Biochemist: Our target is a PIN domain-containing protein, possibly just one domain of it, and the binder is a 68-residue minibinder.

Target sequence: MAAYFFDSYAFFEIIGGNKNYLPFSKNVGIITTKLNLLELHHGLFKIYGKEIADKYYDQYVLFAIEIDDDIFKKASALKAVLKKKKLSYVDCIGYIAALSRGVKFLTGDKQFQGLENVEFVK

Starting binder: QNMTEQERKEEAAGLAPKIFEKVAAELIKEAEEIEESGDGSAEELEDIAEQLAALRYFLSLFLNDLKQ

Here is the predicted structure of the unmutated complex.
């Protein structure tokens, strides 16, 4: 069974019903961080309110991994390497977390298109 | 796959050179284009040098994982 790191973009697309994400909506392992779920919750809260935002947060939080010091240090360095892309800290942390867990980073954010270890789905 | 933490670190260290190689090539190409065009500034070239130094530091963090 394949596993992926789901960034906030991927969760929004799956919840929004993007058919290109159907292969990732069932029978795949989910890895994420609470930082990505914070972004998801905020976006859902603004659009749909507390009940829907809490529902999806609670559904996905069981797949959140802890972010250790090593991930933070590597993410900070990556942000400096890719400074022109203006990636958020959450983007960099998620990418490093995916790499550290040996899974691909699942996103449709164009800033990641062409980077190694990315499953790009738009 | 039953991967230990050390095995995951080794896999990540194997992937990091690919990231380094591609990103470094893009930065070097950008610097060469600036030098050839004559339109670039010293600040732009210094910025690229800083990104390359950051890339070297990035790779070193993965190599230090292998020493543990």

Where do they meet?

Structural biologist: At a mostly helical site on the target, where hydrophobic residues such as Leu78, Val81 and Leu99 lie among charged ones such as Lys74, Lys83 and Glu116. The binder approaches it with two helices. However believable they seem, these structures and binding effects are all computed, not measured.

Biochemist: Take the starting binder as the template, the design to beat. Could mutating its arginine 8 to glutamate, valine 23 to tyrosine, glutamate 30 to glutamine and aspartate 65 to lysine cost it some grip?

Structural biologist: Yes, the predicted grip loosens, and no reliable pose emerges. In the template, Glu30 and Asp65 form salt bridges with target Lys84 and Lys74, and Val23 touches target Leu82. Losing those acids or crowding the leucine could each be responsible.

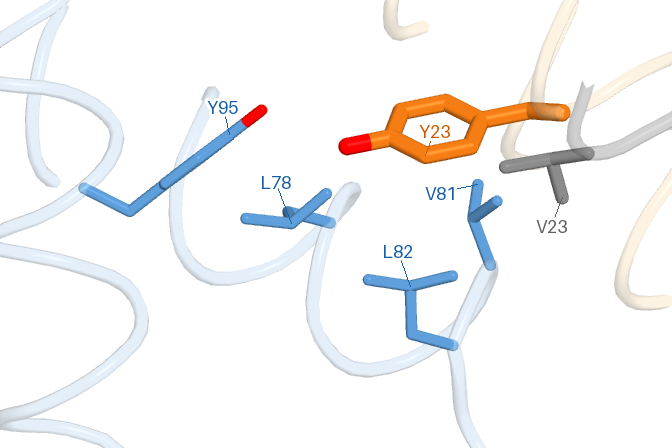
Binder valine 23 (gray) to tyrosine (orange), with target Leu78, Val81, Leu82 and Tyr95 (blue). Dashes in these pictures mark polar contacts in a single prediction; the description keeps to bonds found in a majority of the models.

Biochemist: Suppose the template acquires lysine 18 to arginine, isoleucine 48 to valine, phenylalanine 58 to tryptophan and leucine 61 to isoleucine. Which way would binding move?

Structural biologist: Downward, by prediction, with the pose uncertain. On the binder's second helix, Phe58 rests against target Ala77, Leu78 and Ile96, and Leu61 against target Lys73 and Lys74. Tryptophan may be too bulky there, though its effect isn't isolated.

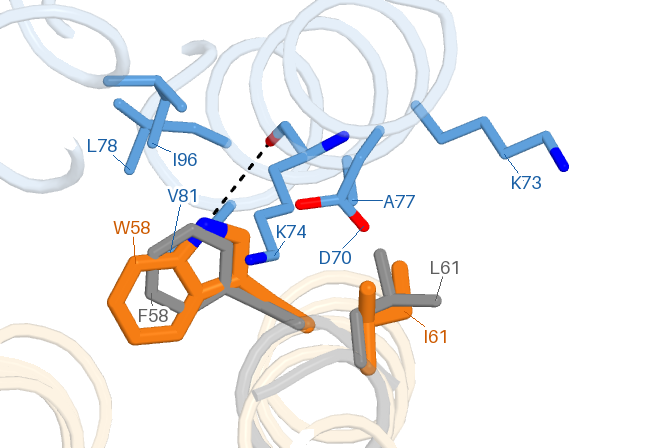
Phenylalanine 58 to tryptophan and leucine 61 to isoleucine, with target Lys73, Lys74, Ala77 and Leu78.

Biochemist: What's the verdict on phenylalanine 58 to tyrosine with aspartate 65 to glutamate?

Structural biologist: Unfavorable: weaker predicted binding, without a dependable pose. Tyrosine would bring a hydroxyl into a hydrophobic patch, while the longer glutamate might pair less neatly with target Lys74.

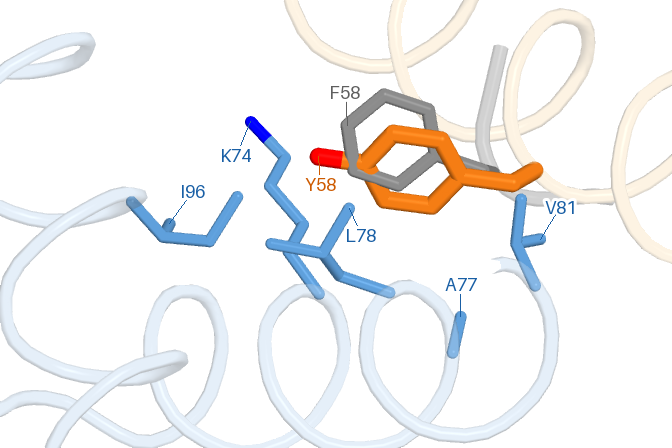
Phenylalanine 58 to tyrosine, with target Ala77, Leu78 and Ile96.

Biochemist: Rate glutamate 11 to phenylalanine plus alanine 24 to glutamine: helps, hurts or neutral?

Structural biologist: It helps in the model, so this variant becomes the template. On the binder's first helix, Glu11 only grazes target Gly102, whereas Phe11 lies against the target's loop residues Gly102 and Asn117. Binder position 24 makes no lasting contact either way, so the ring is the likelier contributor, though that is unproven.

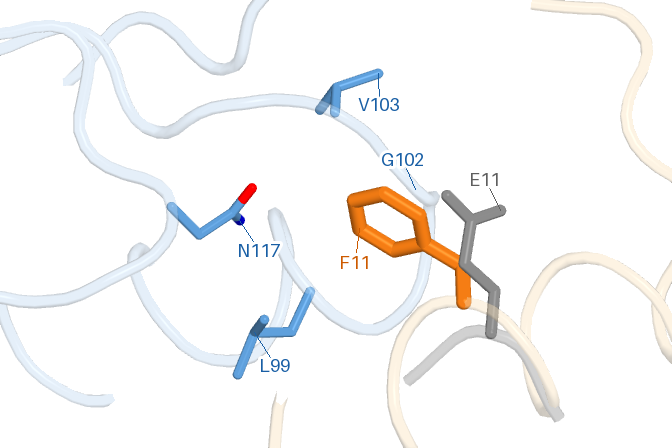
Glutamate 11 to phenylalanine, with target Leu99, Gly102 and Asn117.

Biochemist: Could glutamine 51 to methionine and alanine 54 to valine loosen the hold?

Structural biologist: Yes, the computed hold loosens, and the placement becomes unclear. Binder Gln51 hydrogen-bonds to the backbone of target Val81, which methionine cannot reproduce. Binder Ala54 sits against target Ala80 and Val81, where a branched side chain may not fit.

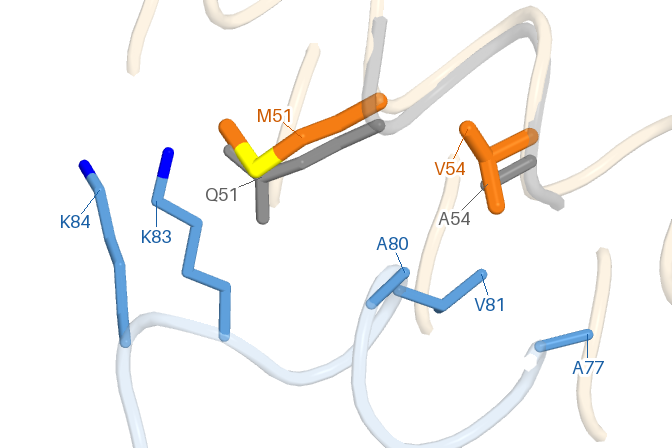
Glutamine 51 to methionine and alanine 54 to valine, with target Ala80, Val81 and Lys83.

Biochemist: If the template takes lysine 22 to leucine and glutamine 51 to glutamate, where does binding go?

Structural biologist: Sharply downward, the prediction says, with no settled pose. Binder Lys22 and Gln51 hydrogen-bond to the target backbone at Gly114 and Val81, respectively. Neither new side chain would normally donate a hydrogen bond, which may explain the drop.

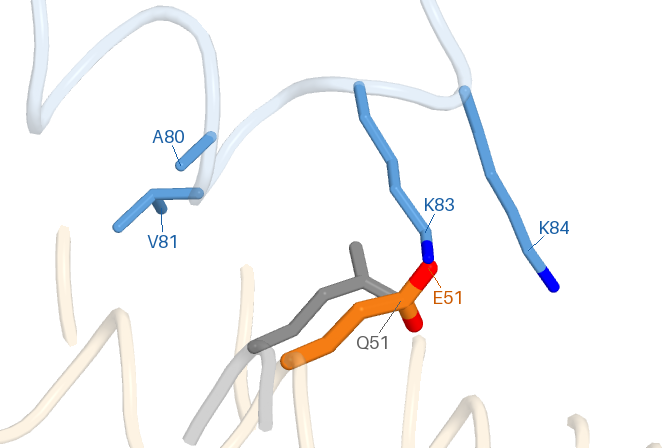
Glutamine 51 to glutamate, with target Val81, Lys83 and Lys84.

Biochemist: And the verdict on glutamine 1 to tyrosine with leucine 61 to glutamate?

Structural biologist: Unfavorable: much weaker predicted binding, and no trustworthy pose. Binder Gln1, at the chain's tip, merely brushes target Ala3, while binder Leu61 leans on target Lys74. An acid beside lysine sounds attractive, but lysine also has a hydrocarbon stem, which leucine probably covers better.

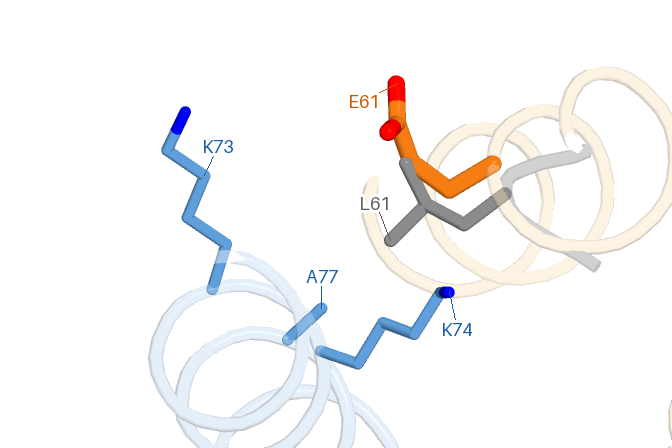
Leucine 61 to glutamate, with target Lys73, Lys74 and Ala77.

Biochemist: Does phenylalanine 11 to arginine with leucine 15 to glutamine help, hurt or do nothing?

Structural biologist: It is predicted to help, giving a new template. Arg11 only skims target Gly102, and Gln15 gives up leucine's contacts with target Leu99 and Asn117. Elsewhere, though, binder Phe20 now reaches target Leu78 and Tyr95, and binder Phe58 reaches target Lys74. The first helix may settle differently, with the new packing outweighing the losses.

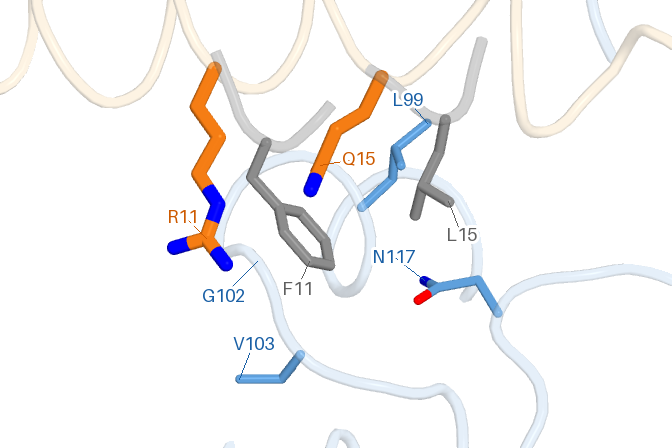
Phenylalanine 11 to arginine and leucine 15 to glutamine, with target Leu99, Gly102 and Asn117.

Biochemist: Could glutamine 1 to asparagine, arginine 11 to phenylalanine, valine 23 to leucine and phenylalanine 58 to leucine cost some grip?

Structural biologist: No, the predicted grip tightens, and this becomes the template. Asn1 stays free, Phe11 covers target Gly102, and the longer Leu23 touches target Val81 as well as Leu82. Leu58 keeps target Lys74, Ala77 and Leu78 but releases Ile96, while binder Phe20 adds target Leu99. The hydrophobic face may fit more evenly, but no single mutation can claim the gain.

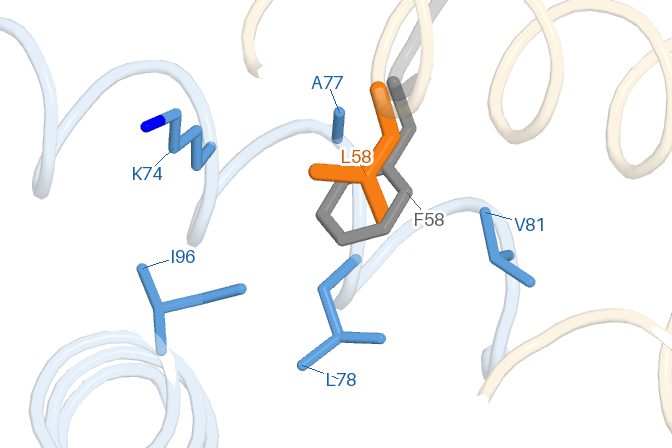
Phenylalanine 58 to leucine, with target Lys74, Ala77, Leu78 and Ile96.

Biochemist: Imagine adding arginine 8 to glutamine and lysine 22 to arginine. Which direction then?

Structural biologist: Downward, in the model. Gln8 still touches target Arg101, without the like charge, and Arg22 trades a salt bridge with target Glu116 for a hydrogen bond to the backbone of target Gly114. Binder Phe20 comes away from target Leu78, Tyr95 and Leu99, which may be the greater cost.

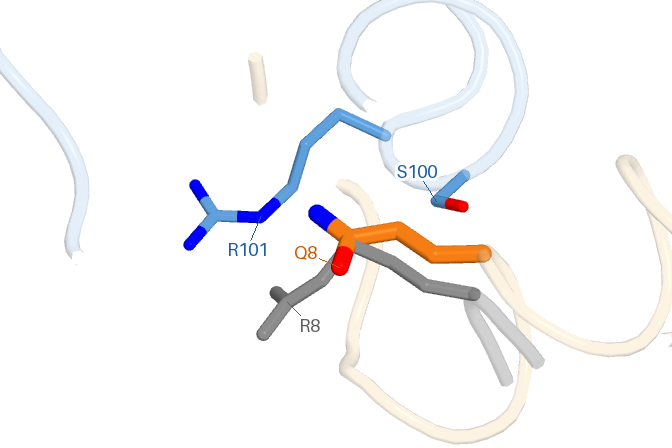
Arginine 8 to glutamine, with target Ser100 and Arg101.

Biochemist: What's the verdict on phenylalanine 11 to arginine, leucine 23 to valine, glutamine 51 to lysine and leucine 58 to phenylalanine?

Structural biologist: Unfavorable: far weaker computed binding, with the pose unresolved. This reverses the template's latest interface changes and would put a positive charge near target Lys83. Both could contribute.

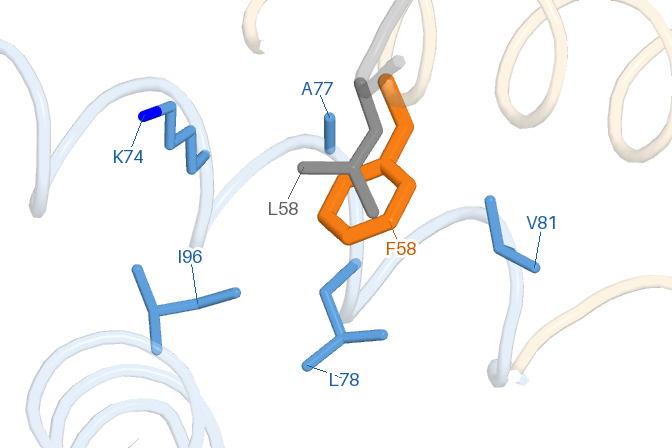
Leucine 58 to phenylalanine, with target Lys74, Ala77 and Leu78.

Biochemist: How do you rate alanine 54 to serine, leucine 55 to phenylalanine, tyrosine 57 to glutamate and aspartate 65 to threonine?

Structural biologist: They hurt predicted binding badly, leaving no convincing pose. The template's Ala54, Leu55 and Tyr57 meet target Ala80, Val81 and Ala77, respectively. That nonpolar strip probably resists added polarity or bulk, and threonine cannot keep the salt bridge to target Lys74.

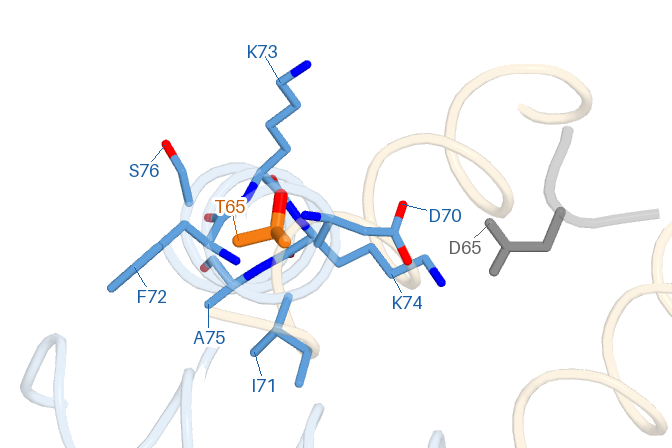
Aspartate 65 to threonine, overlaid on the template's pose, with target Asp70, Lys73 and Lys74.

Biochemist: Might phenylalanine 11 to arginine, phenylalanine 20 to tyrosine, glutamate 32 to lysine and glutamine 51 to arginine weaken the grip?

Structural biologist: Yes, the modelled grip weakens. Arg11 and Arg51 hydrogen-bond to the target backbone, and Lys32 stays off the interface, but Tyr20 loses phenylalanine's hydrophobic contacts. Arg51 also brings like charge near target Lys84, and binder Glu30 and Glu50 lose their salt bridges to target Lys84 and Lys83. The hydrogen bonds apparently cannot compensate.

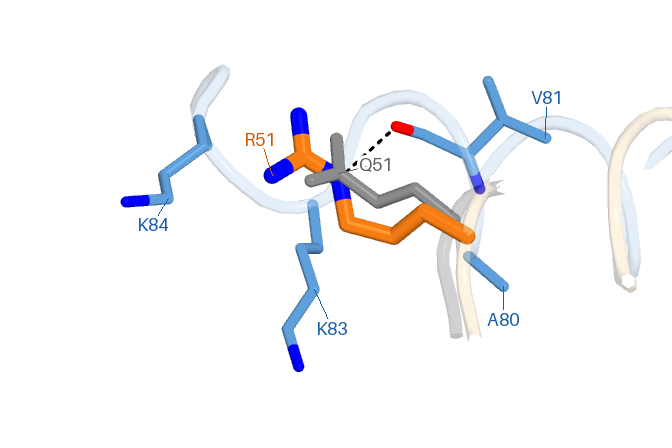
Glutamine 51 to arginine, with target Val81, Lys83 and Lys84.

Biochemist: Were the template given tyrosine 57 to phenylalanine and phenylalanine 62 to alanine, where would binding head?

Structural biologist: Steeply downward, by prediction, with no clear placement. Binder Tyr57, against target Ala77, sheds only a hydroxyl. Binder Phe62 loses the whole ring that covers target Lys74 and Leu99, so I suspect that mutation more.

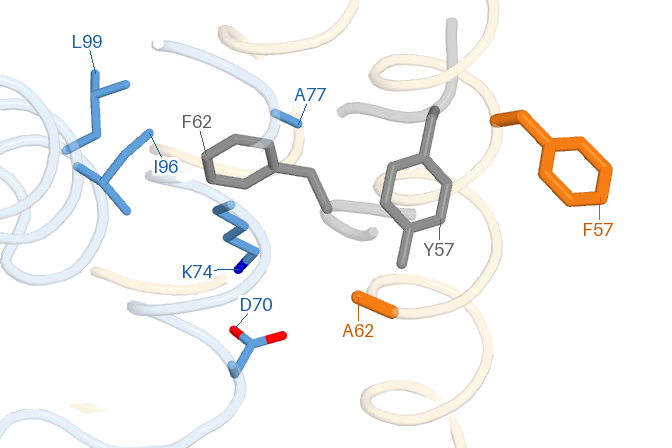
Tyrosine 57 to phenylalanine and phenylalanine 62 to alanine, overlaid on the template's pose, with target Lys74, Ala77 and Leu99.

Biochemist: Your verdict on asparagine 2 to arginine, leucine 23 to valine, serine 37 to aspartate and leucine 58 to phenylalanine?

Structural biologist: Unfavorable: much weaker binding is expected. Binder positions 2 and 37 make no persistent contact. Val23 loses target Val81, and although Phe58 regains target Ile96, it lets go of Lys74. Binder Phe20 disengages too, suggesting that these hydrophobic side chains fit as a group.

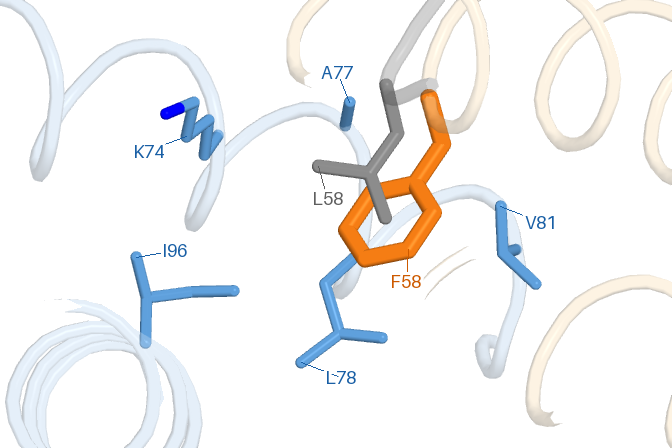
Leucine 58 to phenylalanine, with target Lys74, Leu78 and Ile96.

Biochemist: Rate alanine 13 to valine, leucine 27 to isoleucine, glutamine 51 to lysine and leucine 58 to phenylalanine.

Structural biologist: They hurt greatly in the prediction, and the pose is doubtful. Binder Ala13 and Leu27 have no stable target contact to lose. Lysine near target Lys83 and a ring at binder position 58 are again suspects, though altered packing within the binder is also possible.

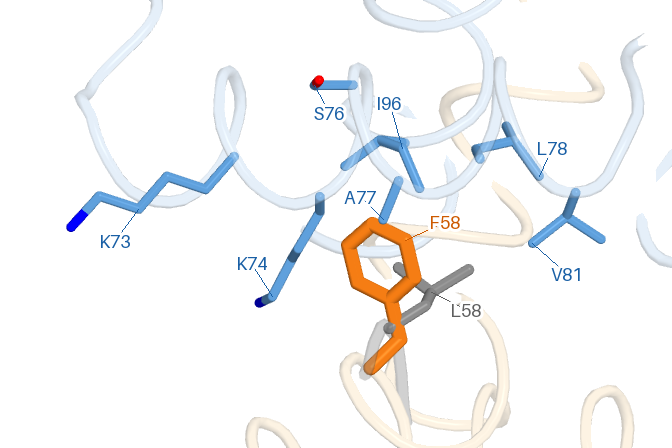
Leucine 58 to phenylalanine, overlaid on the template's pose, with target Lys74, Ala77 and Leu78.

Biochemist: Could arginine 8 to glutamine with aspartate 39 to lysine cost any grip?

Structural biologist: No, the predicted grip stays about the same, and the template stands. Gln8 just brushes target Ser100 and Arg101, and Lys39 sits in a binder loop off the interface. Binder Lys22 loses its salt bridge to target Glu116, and binder Leu23 its contact with target Leu82, so neither interaction looks essential.

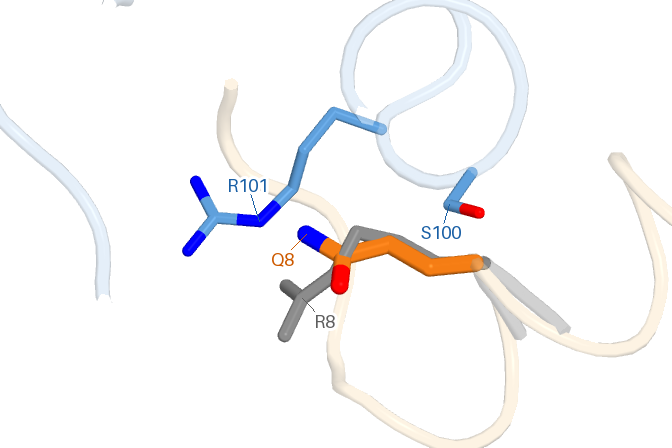
Arginine 8 to glutamine, with target Ser100 and Arg101.

Biochemist: Suppose it acquires isoleucine 19 to phenylalanine and glutamate 30 to aspartate. Which way does binding move?

Structural biologist: Far downward, as computed. Phe19 keeps target Leu99 and swaps Glu116 for Tyr95, perhaps displacing binder Phe20, which loses target Leu78 and Tyr95. Asp30 preserves the charge but loses the salt bridge to target Lys84, probably for lack of reach.

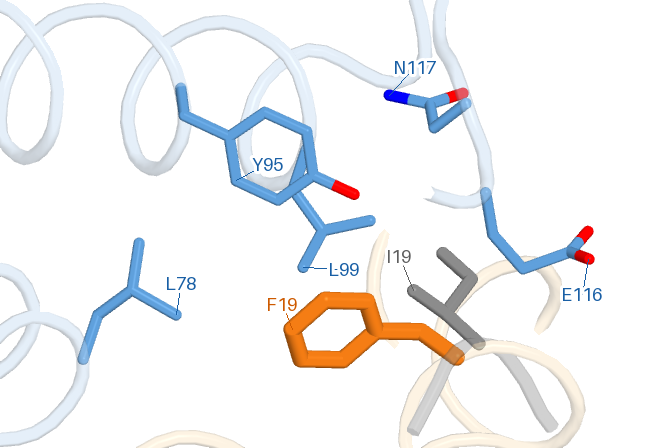
Isoleucine 19 to phenylalanine, with target Tyr95, Leu99 and Glu116.

Biochemist: What's the verdict on arginine 8 to histidine with alanine 54 to valine?

Structural biologist: Unfavorable: far weaker predicted binding. His8 still touches target Arg101, but Val54 meets target Ala77 and Val81 in place of Ala80, and binder Phe20 loses its target contacts. Valine's extra bulk may wedge the surfaces apart.

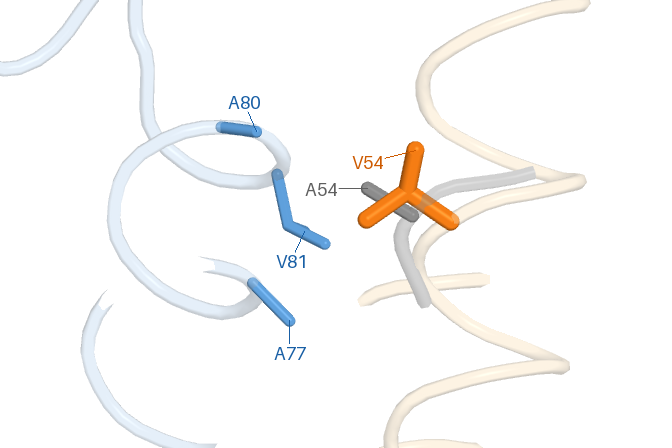
Alanine 54 to valine, with target Ala77, Ala80 and Val81.

Biochemist: Which design comes out best overall?

Structural biologist: The current template, predicted to bind far better than the start, with a confidently modelled interface. It carries glutamine 1 to asparagine, glutamate 11 to phenylalanine, leucine 15 to glutamine, valine 23 to leucine, alanine 24 to glutamine and phenylalanine 58 to leucine.

Its sequence: NNMTEQERKEFAAGQAPKIFEKLQAELIKEAEEIEESGDGSAEELEDIAEQLAALRYLLSLFLNDLKQ

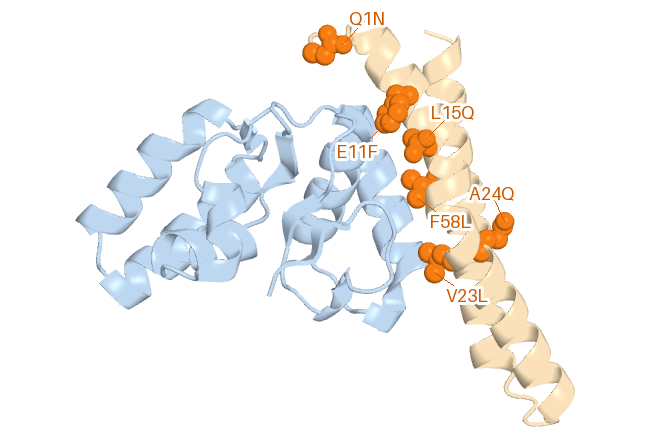
The final complex, with the target pale blue, the binder pale orange and side chains that differ from the start as orange spheres.

Biochemist: So what does this target want from a binder?

Structural biologist: The predictions favor a closely fitted hydrophobic face. Binder Phe20 lies on target Leu78, Tyr95 and Leu99, and losing that packing repeatedly accompanies weaker predicted binding. The binder supports it with Ile19, leucines at 23, 55, 58 and 61, rings at 11, 57 and 62, and a small alanine at 54. Around that face, they favor a neutral hydrogen-bond donor, binder Gln51, for the backbone of target Val81, and the binder acids Glu30, Asp47, Glu50 and Asp65 opposite the target's lysines.

Because the mutations come in groups, each preference is an inference. Still, the predictions argue against extra bulk at binder positions 19, 54 and 58, a hydroxyl on the ring at 20, charge at 51, an acid at 61, removing the ring at 62, and shortening or neutralizing the acids that reach target Lys74 and Lys84.